# A minibinder against a DUF4160 domain-containing protein from Lachnospiraceae

The binder covered an exposed strand edge and the neighboring helix of a DUF4160 domain-containing protein from Lachnospiraceae. This surface offered backbone groups for strand pairing and a mixture of nonpolar and charged side chains. All structures and binding outcomes described here were computed rather than measured.

Target sequence: MPVPQFNCFFGLRIFYWSKEGRPLEPIHFHVAKRPREHSTKVWILEDRSLKVEYISDDIDKKTLSRVLVMMEQYVNEYISEWEDFFGERATYIKDH

Starting binder sequence: MEEYEASLDEEEGFLVVETSEGYTLEISLKDYNVILRLRGDELSVSVTRFEGDEALVRTARRPATLEEAIELAERFIEAYRKGEDLYEVLQ

A model of the two together, with the target as the first chain:
């Protein structure tokens, strides 16, 4: 499982899975104390804001909010690392 | 090690942390978390709204003093009490 350079804040780890489906999903990262299936999923939106698809039940929401603020500061680095790993431009979910 | 609690209003969930680099104000509400980070004269305001297991973070940046950051934090609390959309306070 690959990890970005800025991958730990407030005791939580940020990571992403290798591509398993086709086509590649829109850019997203997971947040967990210990990486596992169904870890909290975070989309990066085209405007660089972050949207949480689901929060796993082992994550404190206040701690997650602090982690999200830190992730947002490195969002361009996350995008570059995703694109370098998968070898293609990131796509983004559409959100209101 | 640089974060420490400066004040807390339990009903409002208002927290101020002073570090060597500046201030962080955090407002914990039932379905929002608002974090204001003041570093030098730049204020970053991040609003996270929770809906069940989902959340969305929006951030705006503006120049501010500490007094203005505190005033903005109080505006968020007042807007929440009125049932307003806190993303609109970011304008």
């Amino acid at each position: 499982m690959p990890v970005p350079q800025f991958n730990c804040f407030f005791g939580l780890r940020i990571f992403y899975w290798s591509k398993e489906g086709r086509p590649l999903e829109p850019i997203h990262f997971h947040v967990a104390k210990r990486p596992r299936e169904h870890s909290t999923k975070v989309w990066i939106l085209e405007d660089r804001s972050l949207k949480v698809e689901y929060i796993s039940d082992d994550i404190d929401k206040k701690t997650l909010s602090r982690v999200l603020v830190m992730m947002e500061q490195y969002v361009n680095e996350y995008i570059s690392e995703w694109e370098d790993f998968f070898g293609e431009r990131a796509t983004y979910i559409k959100d209101h | 090690m640089e974060e420490y609690e400066a004040s807390l209003d339990e009903e409002e969930g208002f927290l101020v942390v002073e570090t060597s680099e500046g201030y962080t104000l955090e407002i914990s509400l039932k379905d929002y978390n608002v974090i204001l980070r003041l570093r030098g004269d730049e204020l970053s305001v991040s609003v996270t709204r929770f809906e069940g297991d989902e959340a969305l973070v929006r951030t705006a940046r503006r120049p501010a003093t500490l007094e203005e950051a505190i005033e903005l934090a109080e505006r968020f609390i007042e807007a929440y009490r009125k049932g307003e959309d806190l993303y609109e306070v970011l304008q």

The binder's fifth strand and preceding loop paired with target Leu50, Val52 and Ile55, while its sheet lay against the target helix from Lys61 to Gln73. Each trial made substitutions in the baseline, the best binder up to that point.

## Trial 1: glutamate 54 to methionine, alanine 55 to isoleucine

Changing glutamate 54 to methionine and alanine 55 to isoleucine was predicted to weaken binding greatly. Binder Glu54 had only grazed the target, but Ala55 had hydrogen-bonded through its backbone to target Val52 and packed against it. The variant could not be placed reliably. A branched side chain may have crowded the paired strands, although neither substitution was isolated.

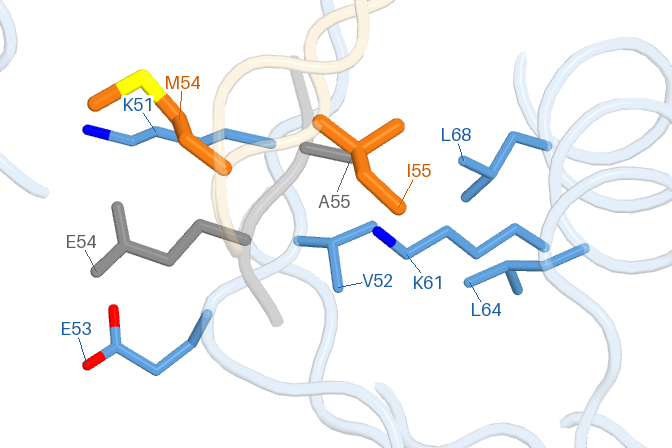
Alanine 55 to isoleucine and glutamate 54 to methionine near target Val52, Glu53 and Leu64, with old side chains gray, new ones orange and target residues blue. Throughout, dashed lines are the polar contacts of just the one model drawn; some don't hold up in repeat predictions, and the text doesn't count them.

## Trial 2: arginine 37 to tyrosine, alanine 55 to leucine

With arginine 37 changed to tyrosine and alanine 55 to leucine, computed binding went down sharply. Binder Arg37, on the third strand, had brushed target Val69, Met70 and Gln73. No dependable complex emerged. Added bulk against target Val52 was again a plausible cause, but the tyrosine could have contributed.

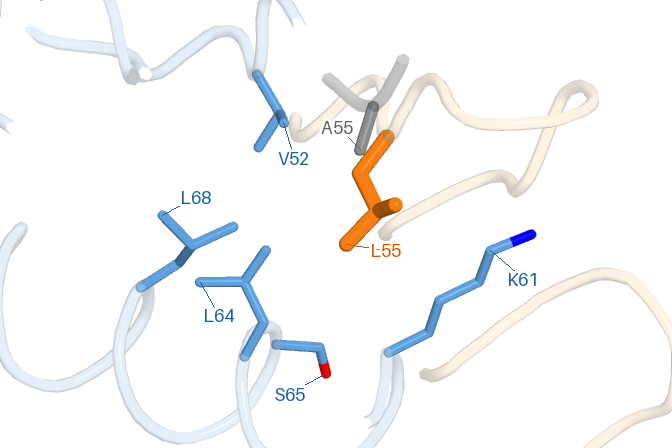
Alanine 55 to leucine near target Val52, Leu64 and Leu68.

## Trial 3: isoleucine 35 to leucine, phenylalanine 50 to methionine

The variant combining isoleucine 35 to leucine with phenylalanine 50 to methionine was far inferior by the score. Binder Ile35 had rested on target Arg66 and Val69, and Phe50, on the fourth strand, on target Ile55 and Lys61. The new binding mode was uncertain. Both replacements remained nonpolar, suggesting that shape mattered at one or both sites.

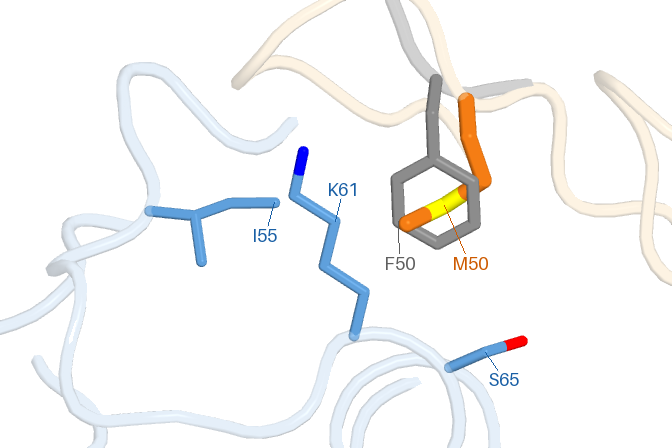
Phenylalanine 50 to methionine near target Ile55, Lys61 and Ser65.

## Trial 4: serine 46 to valine, arginine 58 to glutamine

Substituting serine 46 to valine and arginine 58 to glutamine was expected to reduce affinity. Binder Ser46 had lightly touched target Val69 and Glu72, and Arg58 had no stable partner. These sparse contacts did not explain why the variant lacked a reliable placement.

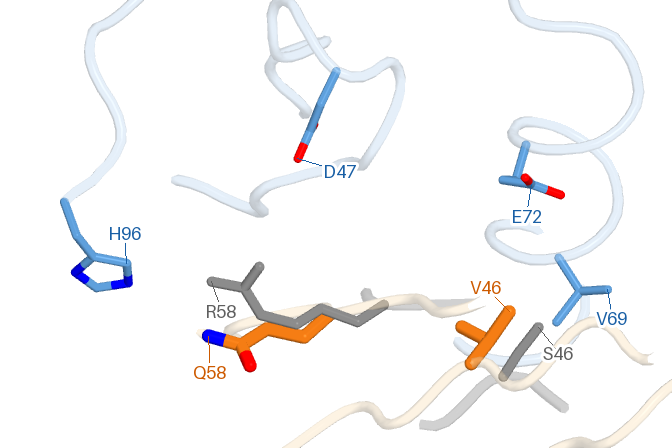
Serine 46 to valine and arginine 58 to glutamine near target Asp47, Val69 and Glu72.

## Trial 5: glutamate 54 to threonine

Glutamate 54 to threonine left computed binding about level. Both side chains skimmed target Val52 and Glu53, and threonine also grazed target Ile55. The charge appeared dispensable at this peripheral position, and the starting design remained the baseline.

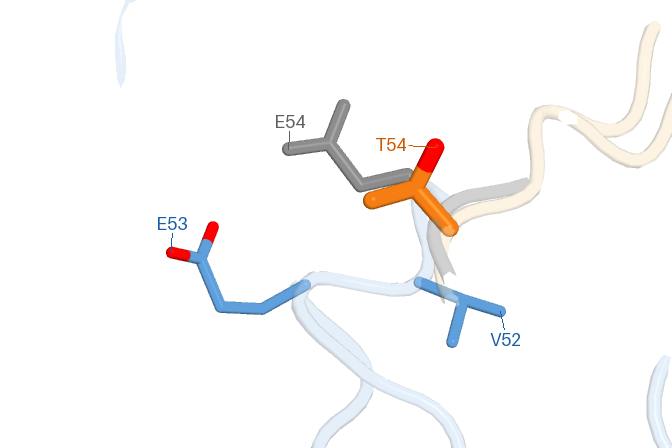
Glutamate 54 to threonine beside target Val52 and Glu53.

## Trial 6: threonine 59 to valine

Threonine 59 to valine was predicted to neither strengthen nor weaken binding. On the fifth strand, a hydrogen bond to target Glu72 gave way to packing against that residue, while binder Arg58 gained salt bridges to target Asp47 and Asp95. The changes may have offset one another, and the substitution was not kept.

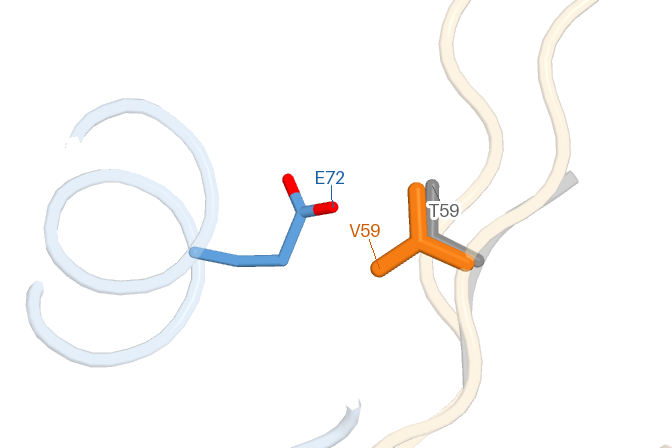
Threonine 59 to valine beside target Glu72.

## Trial 7: glutamate 3 to aspartate

Computed binding went down when glutamate 3 was changed to aspartate. This binder loop residue had made no persistent target contact, yet the variant had no trustworthy bound arrangement. The contacts offered no explanation.

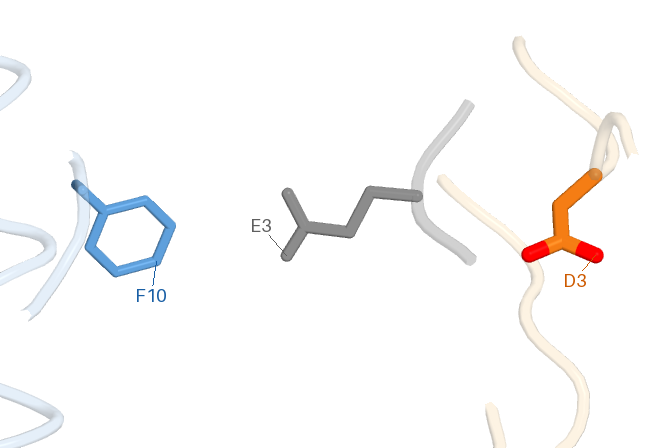
Glutamate 3 to aspartate, with the variant laid onto the earlier design's pose and target Phe10 shown.

## Trial 8: glutamate 26 to glutamine, glutamate 54 to serine

Together, glutamate 26 to glutamine and glutamate 54 to serine were expected to reduce affinity substantially. Binder Glu26, on the second strand, had packed against target Arg66 and formed a salt bridge with it. The variant's position was unresolved. Because binder position 54 had tolerated threonine, losing that charge pair was the likelier cause.

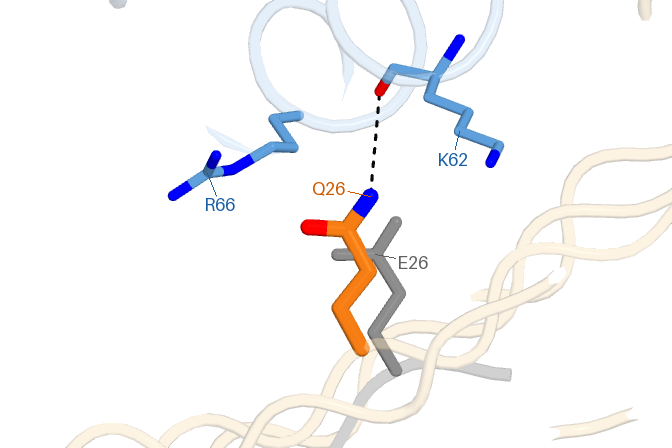
Glutamate 26 to glutamine near target Lys62 and Arg66.

## Trial 9: threonine 48 to isoleucine

Threonine 48 to isoleucine was predicted to strengthen binding greatly. Like threonine, the fourth-strand isoleucine only brushed target Ser65 and Leu68. Nearby, however, binder Asn33 gained hydrogen bonds to target Ser65 and the backbone of target Lys61, and binder Ile35 now packed on that serine. The larger nonpolar side chain, well suited to a strand, may have settled the sheet against the helix. This variant became the baseline.

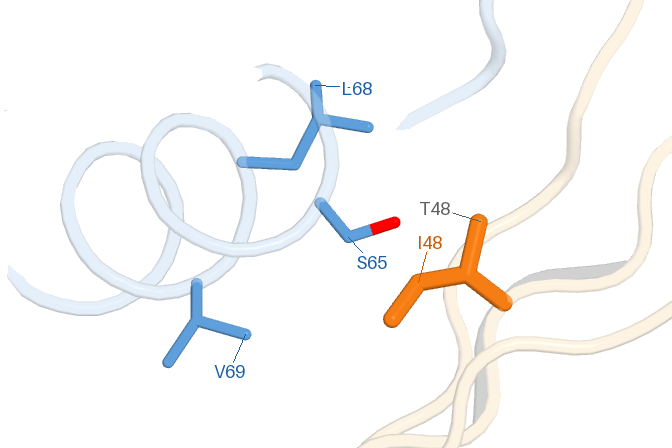
Threonine 48 to isoleucine facing target Ser65, Leu68 and Val69.

## Trial 10: isoleucine 35 to valine, serine 46 to glutamine

Isoleucine 35 to valine, paired with serine 46 to glutamine, sent computed binding down steeply. Binder Ile35 had covered target Ser65, Arg66 and Val69, whereas Ser46 had only grazed that valine. No convincing complex was obtained. The shorter side chain may have underfilled the patch, or the glutamine may have intruded.

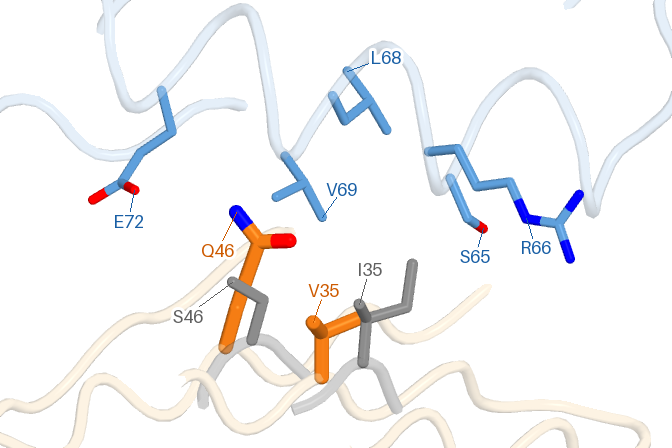
Isoleucine 35 to valine and serine 46 to glutamine near target Ser65, Arg66, Val69 and Glu72.

## Trial 11: isoleucine 35 to glutamate

Isoleucine 35 to glutamate was inferior by the score. Glutamate kept the packing on target Val69 but not on Ser65 or Arg66, and formed no salt bridge with the arginine. Binder Ile48 gained packing on target Ser65, while binder Asn33 lost its bond to target Lys61. The site appeared to favor isoleucine's nonpolar shape over a complementary charge.

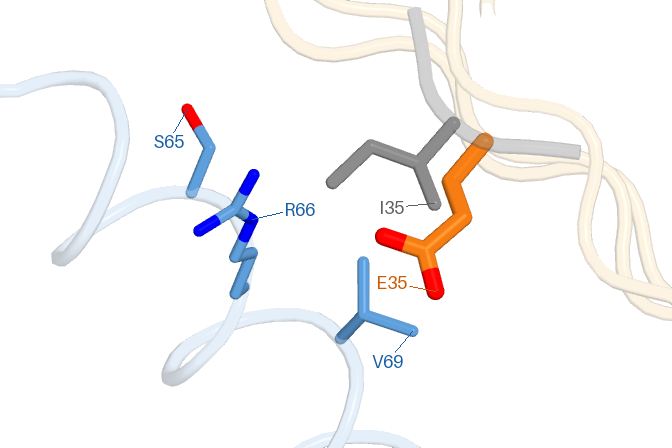
Isoleucine 35 to glutamate facing target Ser65, Arg66 and Val69.

## Trial 12: serine 28 to asparagine, aspartate 53 to asparagine

Changing serine 28 to asparagine and aspartate 53 to asparagine was expected to enhance affinity. On the binder's second strand, Asn28 packed against target Lys62, which serine had scarcely reached. In the loop, binder Asn53 preserved the packing on target Tyr54 and the backbone bond to target Ile55, although binder Gly52 lost its bond to target Lys61. The longer reach at position 28 may have helped, but neither substitution was tested alone. Both entered the baseline.

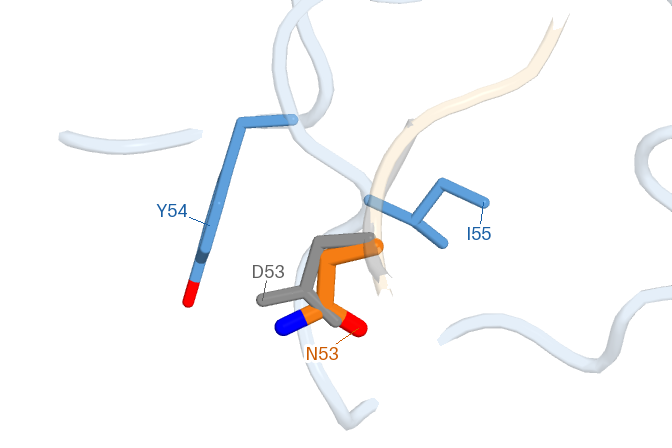
Aspartate 53 to asparagine beside target Tyr54 and Ile55.

## Trial 13: glutamate 54 to threonine, valine 57 to methionine

Computed binding went up with glutamate 54 to threonine and valine 57 to methionine. Binder Thr54 remained peripheral. Binder Met57 kept valine's backbone bond to target Leu50 and its packing on target Leu50 and Leu68, and extended to target Val69 and Glu72. Since the threonine alone had been neutral in an earlier baseline, the long, flexible methionine probably supplied the gain. Both were carried forward.

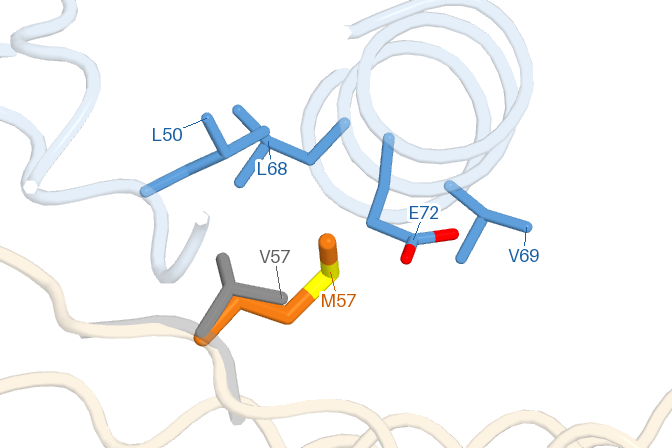
Valine 57 to methionine among target Leu50, Leu68, Val69 and Glu72.

## Trial 14: asparagine 33 to threonine, asparagine 53 to aspartate

Asparagine 33 to threonine with asparagine 53 to aspartate was comparable to the baseline by the score. Binder Thr33, on the third strand, still packed on target Ser65 but lacked asparagine's hydrogen bonds. Binder Asp53 retained the backbone bond to target Ile55, which required no particular side-chain charge. Neither substitution was adopted.

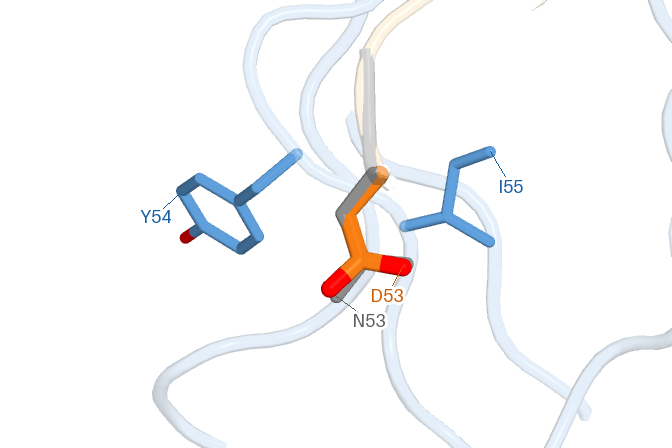
Asparagine 53 to aspartate beside target Tyr54 and Ile55.

## Trial 15: asparagine 33 to alanine, threonine 54 to serine

Little change in affinity was expected from asparagine 33 to alanine and threonine 54 to serine. Binder Ala33 lost the hydrogen bonds and merely grazed target Ser65, while Ser54 stayed marginal. Binder Ile48 gained packing on target Leu68, and binder Ile35 lost it on target Arg66. The asparagine's bonds again seemed dispensable, and the baseline stood.

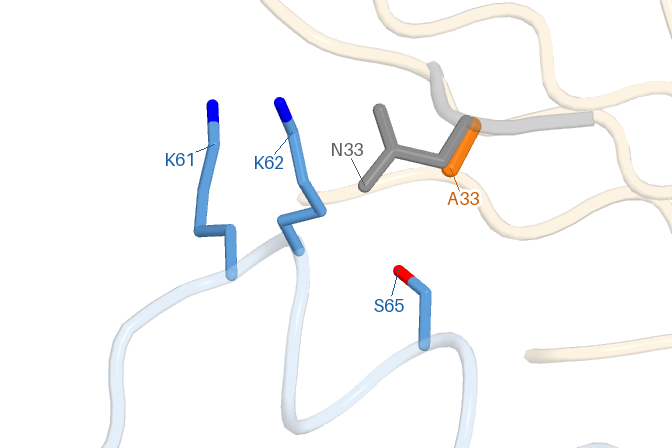
Asparagine 33 to alanine near target Lys61, Lys62 and Ser65.

## Trial 16: alanine 55 to glutamate

Alanine 55 to glutamate was predicted to weaken binding severely. The backbone bond and packing with target Val52 survived. However, binder Asn33 lost its bond to target Lys61, binder Ile48 its packing on target Ser65, and binder Phe50 its packing on target Ile55. Together with the isoleucine and leucine variants, this suggested that larger side chains here disturbed the surrounding fit. The substitution was discarded.

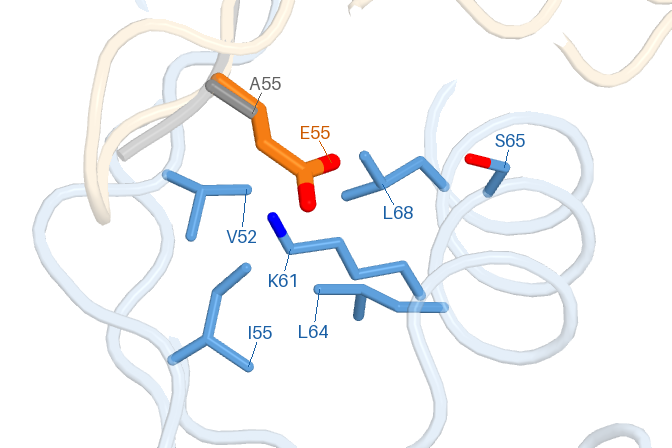
Alanine 55 to glutamate among target Val52, Ile55, Lys61 and Leu64.

## The final design and the target's preferences

The best design came from trial 13 and carried Asn28, Ile48, Asn53, Thr54 and Met57. It was far superior to the start by the score, with a confidently modelled interface.

Final binder sequence: MEEYEASLDEEEGFLVVETSEGYTLEINLKDYNVILRLRGDELSVSVIRFEGNTALMRTARRPATLEEAIELAERFIEAYRKGEDLYEVLQ

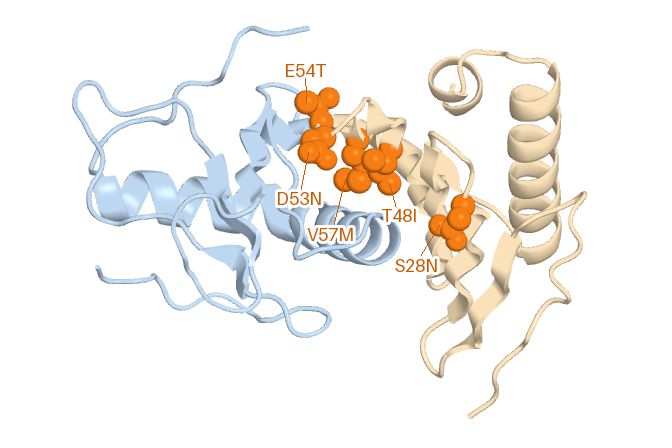
The final complex, with the target pale blue, the binder pale orange and side chains that differ from the start as orange spheres.

The predictions favored backbone pairing from binder positions 53, 55 and 57 to target Ile55, Val52 and Leu50, with a small alanine at 55. Against the helix, they favored isoleucine at binder positions 35 and 48 and, probably, a long nonpolar side chain at 57 reaching target Leu68 and Val69. Evidence from paired substitutions also supported binder Phe50 against target Ile55 and Lys61, Glu26 opposite target Arg66, and Asn28 against target Lys62. Binder Arg37 and Arg61 made polar contacts with target Gln73 and Glu72 in the final model, but their individual value was untested.

Binder positions 33, 53, 54 and 59 tolerated some variation. The predictions argued against bulk or charge at 55, against glutamate at 35 and, less certainly, against reshaping Ile35 or Phe50 or neutralizing Glu26.